Designing a minibinder for a Microbacteriaceae protein adenylyltransferase

The target is a protein adenylyltransferase from Microbacteriaceae: MSVDDKYTYPGSGGVLINAAGIRDHAQLDEAMNDVASVVLAKIYTEPAPERLDLEYLRGIHVRMFGDLLPGIAGRIRDVDVQATGTGIPYCRPDFIEVNLDTLFRKLEREDYLTGLDPDTFTERLADRWGELSAIHPWRDGNTRSQSMFVAALAQRAGHPIDWASVDVDELRHHRLQAVVAPTAPSPCTSERT

The starting binder is: MDEIIEVFVKQILSLFKKPKNSKEQEEKLDEYIKRLKKKNLSPKVIKIIVEIIQFIFKFFNFD

Folding the sequences together gives this model.
């Protein structure tokens, strides 16, 4: 649950300003799922993107939420956000762009995880998804847009994800662990003494 | 094909709007898949619809 900020209705307890005028958290989340699901189905049947870069990730978010959440769609956030129910902050806004650049350069150097056996691919994908999750570049809708990006990445790498077999609780745990205890020191929190 | 898939996605969203828990969602999904297989659709279209449903179910369900 988000706190109120300049993107939310005052006194709403974190309900994002939206084109449908929805003031209830559950109703807004349902509307977000509705619009994201339609876009997901369209992207799923489209040709593979030419580039799996930041602009592709941004484009997914804009397509999903541009009509419902025009104040945040495709915009790198300028407010702090915390992982739901943990109090642990995601990447500070000032470091989002440099960390996105680092992540996408790493993906490019790894040839977008192609040429890996299944076990190595799974381990690398988990690490890269964890890094992206910790960056959390949008004010909301990060998981929905990131999962479509990750699905495209996995398909390009030759290891399409079998979503029926995915353990949602295990996947959620892994992503939260990446936020709490990243495998390497996080540049997102680079305050100096 | 995009129009047909979009229609079925909207039907799925209507069916799953207020599940009580993840077990109820799985039961509704199983029932929907059984009904879907009885429709006069090509196997390719059915496969795509099922893949999309399974994707949506996994990632929009853990808020």
């Amino acid at each position: 649950m988000s706190v109120d900020d300049k993107y939310t209705y005052p006194g709403s307890g974190g309900v994002l300003i939206n084109a449908a005028g929805i003031r209830d958290h559950a109703q807004l989340d349902e509307a977000m799922n509705d619009v994201a699901s339609v876009v997901l189905a369209k992207i799923y049947t489209e040709p593979a993107p030419e580039r799996l870069d930041l602009e592709y990730l941004r484009g997914i978010h804009v397509r999903m939420f541009g009509d419902l959440l025009p104040g945040i769609a495709g915009r790198i956030r300028d407010v702090d956000v915390q992982a739901t129910g943990t109090g642990i902050p995601y990447c500070r806004p000032d470091f989002i762009e440099v960390n996105l650049d680092t992540l996408f350069r790493k993906l490019e150097r790894e040839d977008y995880l192609t040429g890996l056996d299944p076990d190595t691919f799974t381990e690398r994908l988990a690490d890269r998804w964890g890094e992206l999750s910790a960056i959390h570049p949008w004010r909301d809708g990060n998981t929905r847009s990131q999962s479509m990006f990750v699905a495209a990445l996995a398909q390009r790498a030759g290891h399409p994800i079998d979503w029926a077999s995915v353990d949602v609780d295990e996947l959620r745990h892994h992503r939260l662990q990446a936020v709490v205890a990243p495998t390497a020191p996080s540049p997102c929190t680079s305050e100096r003494t | 094909m995009d129009e047909i898939i979009e229609v079925f996605v909207k039907q799925i969203l209507s069916l799953f709007k207020k599940p009580k828990n993840s077990k109820e969602q799985e039961e509704k999904l199983d029932e929907y898949i059984k009904r879907l297989k009885k429709k006069n659709l090509s196997p390719k279209v059915i496969k795509i619809i099922v893949e999309i449903i399974q994707f949506i179910f996994k990632f929009f369900n853990f808020d």

All structures here are computed, and every effect on binding is a prediction drawn from them rather than a measurement.

What happens when the binder takes E to L at position 6, K to H at 17, F to H at 55 and F to M at 62? On the target, these residues respectively touch V38, form salt bridges with E30 and D34, fill a pocket lined by L40, Y44, S147, M148, A151 and W163, and make a backbone hydrogen bond to R172. The mutant ranks higher and becomes the running best. Binder L6 meets target A41 and K42, M62 meets T143, and H17 has no lasting contact. Binder H55 keeps most of the pocket contacts and adds hydrogen bonds to target Y44, S147 and W163. A ring with polar nitrogens may suit this partly polar pocket, but no single swap can take the credit.

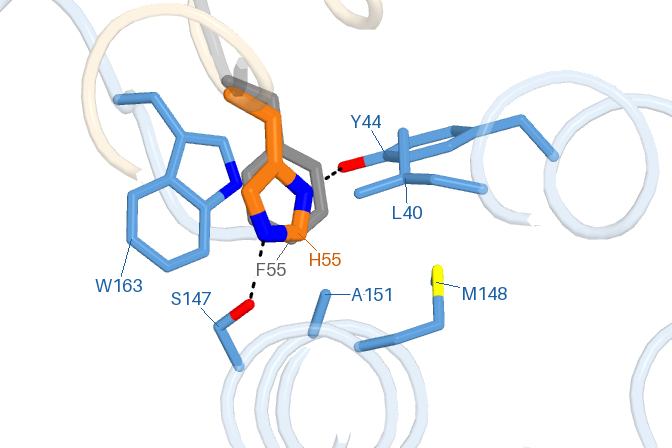
F to H at binder position 55 beside target L40, Y44, S147, M148 and W163, with the old side chain gray, the new one orange and target residues blue. In every panel, a dashed line is a polar contact in that particular model; a bond that most other predictions lack is treated as absent in the text.

What about L to M at position 13, where the first-helix leucine only grazes target S37? The swap is predicted to be harmless but brings no advantage, so leucine stays. Methionine rests against S37, and binder I52 picks up target L40. Either greasy side chain seems adequate here.

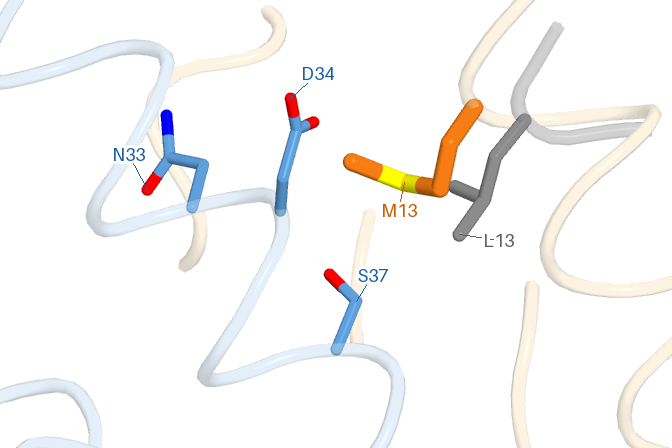
L to M at binder position 13, with target N33, D34 and S37.

How does the binder respond to L to N at position 6, where leucine lies against target A41 and K42? This mutant underperforms the running best in silico by a wide margin and is dropped. It has no reliable placement on the target. A short polar amide is probably a poor cover for alanine and the hydrocarbon stem of lysine, and asparagine also favors helices less than leucine does.

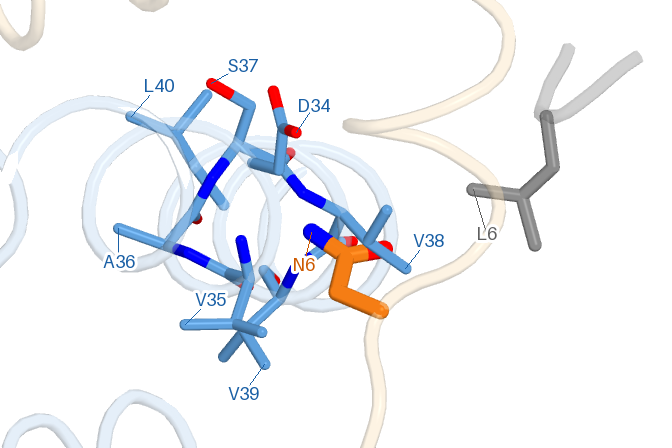
L to N at binder position 6, overlaid on the earlier pose beside target D34 through L40.

What follows from D to E at position 63, the binder's final residue, which lightly brushes target T84, T143, R144 and R172? The swap is predicted to be very harmful, and aspartate is kept. The mutant's position on the target is uncertain. Since the charge is unchanged, side-chain length may matter, though such faint contacts hardly explain so large a loss.

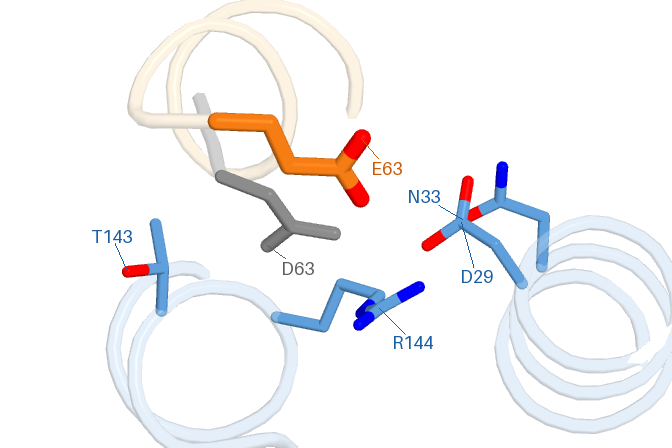
D to E at binder position 63, overlaid on the earlier pose with target D29, N33, T143 and R144.

And I to L at position 5, where the first-helix isoleucine touches target T45? The mutant ranks lower and is set aside, with no trustworthy pose to inspect. The two side chains are equal in size and similarly greasy, so isoleucine's branching near the backbone may be what fits here.

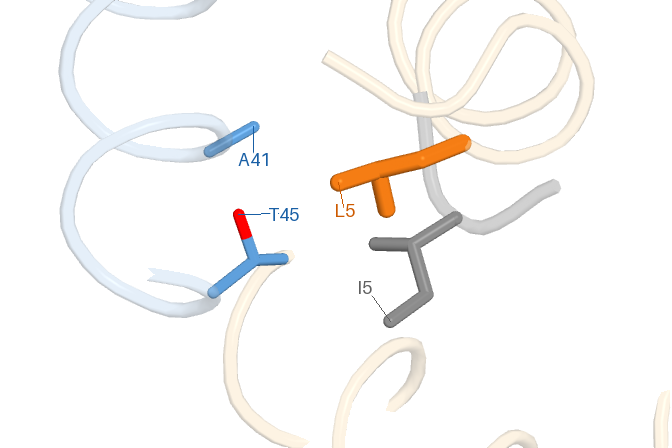
I to L at binder position 5, with target A41 and T45.

What does F to M at position 59 do, given that this third-helix ring touches target S147? It is predicted to stabilize the complex, and the mutant becomes the running best. Binder M59 now lies against target A36, L40 and R144, while binder M62 gains target W129, S147 and L171. The flexible methionine probably settles where the ring could not, leaving room for M62.

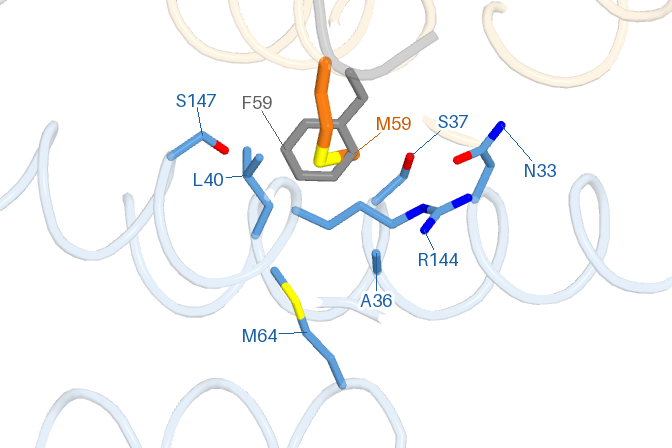
F to M at binder position 59, with target N33, A36, S37, L40, R144 and S147.

How does D to V at position 2 fare, replacing an aspartate that now has no consistent target contact? The mutant outperforms the running best in silico and takes its place. Valine leans on target K42 and T45, and at the other end of the binder D63 gains contact with target T143. A small hydrophobic group plausibly suits threonine's methyl and lysine's stem, extending the interface to the start of the first helix.

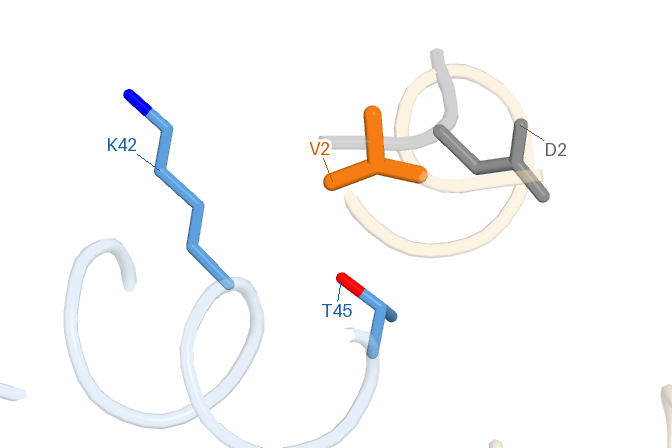
D to V at binder position 2, with target K42 and T45.

What comes of D to T at position 63, now that the aspartate touches and hydrogen-bonds to target T143? The swap is predicted to destabilize the complex severely and is not kept. No dependable binding arrangement emerges. Threonine loses the charge and glutamate changed the reach, so this site near target arginines may need both a carboxylate and a short side chain.

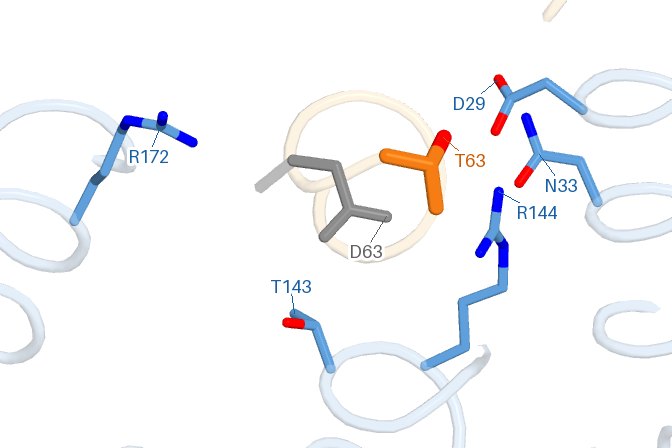
D to T at binder position 63, overlaid on the earlier pose with target D29, N33, T143, R144 and R172.

What if L to R at position 13, H to M at 17, Q to E at 54 and K to R at 58 come together? Binder L13 touches target D34 and S37, H17 now hydrogen-bonds to D34, and Q54 touches A164. Binder K58 lies along target W163, A164 and V168 and hydrogen-bonds to the backbone of A164 and V166. The mutant ranks far lower and is discarded, its pose unresolved. Methionine cannot replace histidine's hydrogen bond, and arginine may not fit the backbone site that holds lysine, but the cause cannot be isolated.

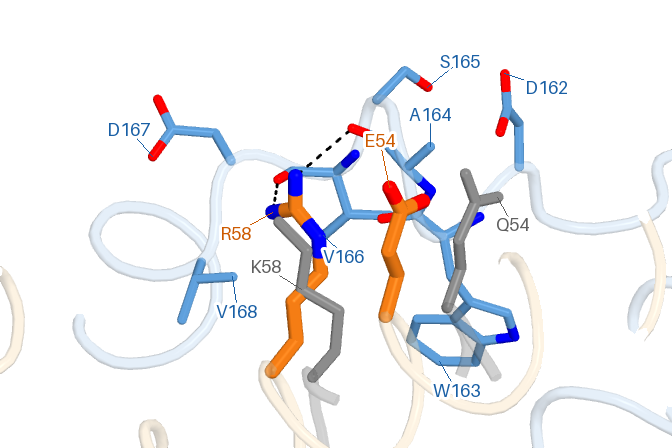
K to R at binder position 58 and Q to E at 54, with target D162 through V168.

How about K to F at position 18, E to R at 51, I to F at 52 and F to K at 60? Binder K18 sits in a loop with no regular target partner, while E51 touches target Y44, I52 touches A41 and Y44, and F60 touches N33. The combination is predicted to be strongly harmful, and the running best stands. Its docking is too uncertain to read. A ring at 52 might crowd the target helix, and lysine at 60 gives up an aromatic surface, though any of the swaps could contribute.

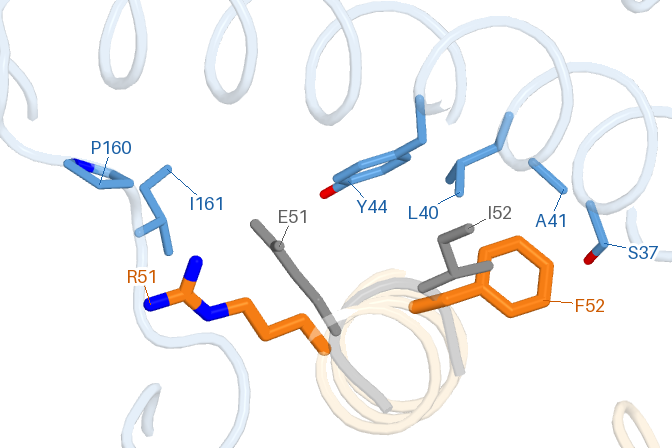
I to F at binder position 52 and E to R at 51, overlaid on the earlier pose with target S37, L40, A41 and Y44.

What changes with F to W at position 60, where the ring rests on target N33? This swap is predicted to be helpful and joins the running best. Tryptophan keeps N33 and adds a hydrogen bond to target S37. Binder M59 also reaches S37, and the backbones of binder N61 and M62 hydrogen-bond to target R172, although binder L6 loses target V38 and L13 loses S37. The likely advantage is that tryptophan offers a ring along with an NH donor that phenylalanine lacks.

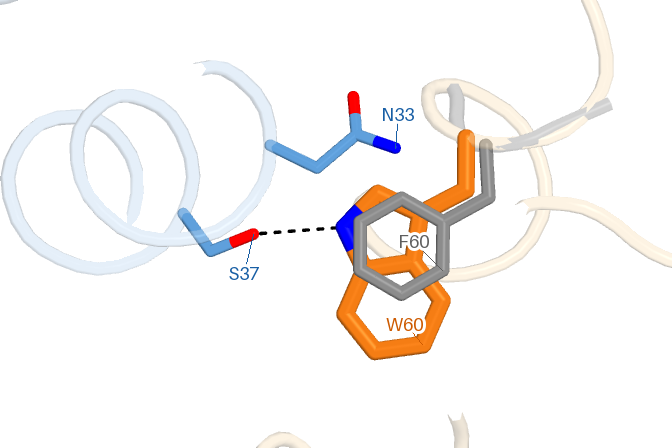
F to W at binder position 60, with target N33 and S37.

How does D to T at position 63 behave in this background, where aspartate only skims target T143 and R172? It again ranks far lower, cannot be placed with confidence and is left out. The preference for aspartate thus persists even without its hydrogen bond to T143, and the visible contacts do not account for it.

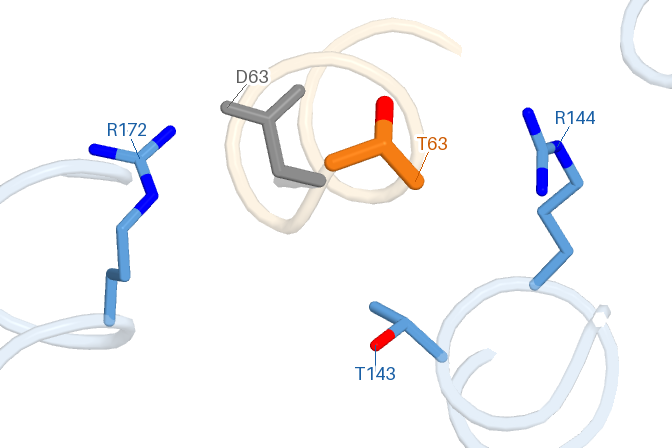
D to T at binder position 63, overlaid on the earlier pose with target T143, R144 and R172.

What results from K to N at position 18, E to Q at 51, Q to L at 54 and H to K at 55? Binder K18 has no persistent contact, E51 grazes target Y44, Q54 touches A164, and H55 fills its pocket with hydrogen bonds to Y44, S147 and W163. The mutant underperforms badly in silico and goes no further. With no credible pose, the reason is a guess. Lysine at 55 is a natural suspect, since it would bury a charge where both phenylalanine and histidine supplied a ring, but it is not tested alone.

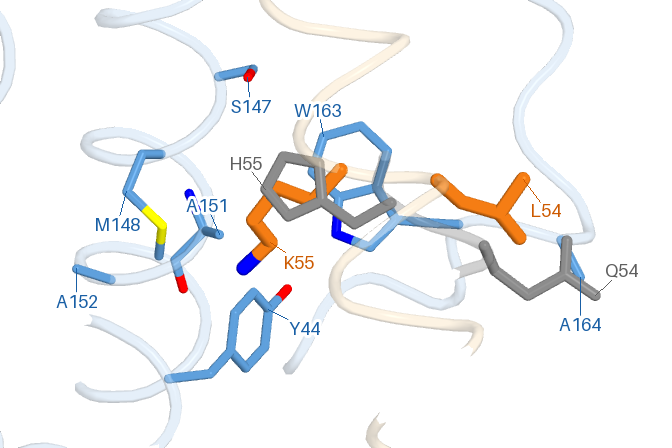
H to K at binder position 55 and Q to L at 54, overlaid on the earlier pose with target Y44, S147, M148, W163 and A164.

What is the effect of I to K at position 4, a first-helix residue with no sustained target contact? The swap is predicted to be harmful, so isoleucine remains. Lysine does not engage the target either, and the interface offers no explanation. Isoleucine may help support the binder's own fold.

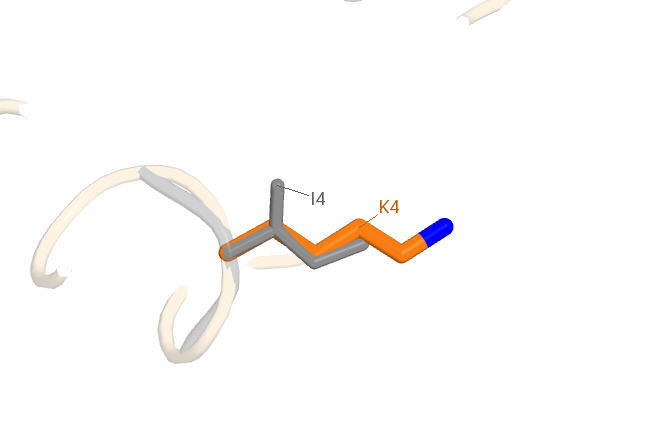
I to K at binder position 4, with no target residue close enough to be drawn.

And N to K at position 21 with E to D at 51, I to V at 56 and M to E at 62? Binder N21 brushes target V168 and D169, E51 brushes Y44, and I56 touches S37 and L40. Binder M62 nestles among target W129, T143, S147, W163 and L171, its backbone bonded to R172 and R175. The set is predicted to destabilize the complex greatly and is not adopted. No convincing pose is found. Glutamate would bring charge into a largely hydrophobic pocket and valine would shorten the reach to target L40, but their effects cannot be separated from the others.

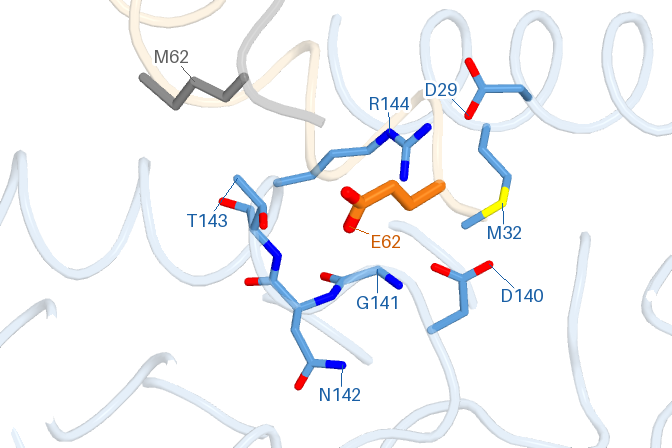
M to E at binder position 62, overlaid on the earlier pose with target D29, M32 and D140 through R144.

The overall best is the mutant that introduced W60, which also carries V2, L6, H17, H55, M59 and M62. It ranks far higher than the start and has a confidently modeled interface: MVEIILVFVKQILSLFHKPKNSKEQEEKLDEYIKRLKKKNLSPKVIKIIVEIIQHIFKMWNMD

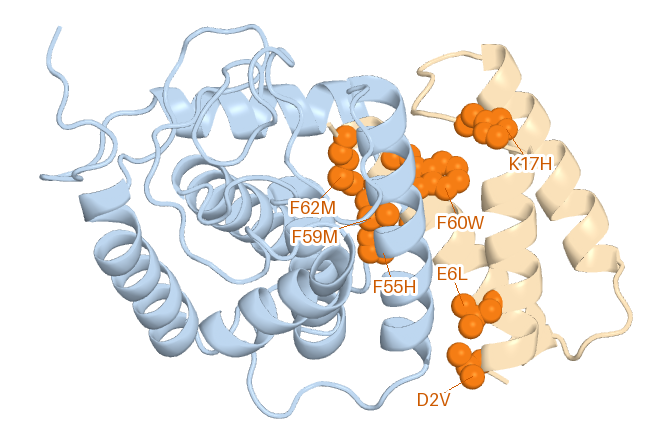
The whole final complex, with the target pale blue, the binder pale orange and side chains that differ from the start as orange spheres.

So what does this target want? The predictions favor an interface carried by the binder's third helix. Binder I52 and I56 cover target A41, Y44, S37 and L40, while H55 offers a hydrogen-bonding ring to Y44, S147 and W163, and K58 reaches the target backbone from W163 to V166. Flexible methionines suit position 59, near target A36 and L40, and position 62, near W129 and L171. Tryptophan at 60 pairs with target N33 and S37. Of these, only the swaps at 59 and 60 are shown to help on their own.

Along the first helix, the predictions favor hydrophobic side chains: valine at 2 against target T45, isoleucine at 4 and 5, leucine at 6, and leucine or methionine at 13. They argue against lysine at 4, leucine at 5, asparagine at 6, and glutamate or threonine in place of aspartate at 63. More tentatively, because the evidence comes from combined swaps, they discourage charged side chains in the pockets at 55, 60 and 62 and extra bulk at 52 and 58.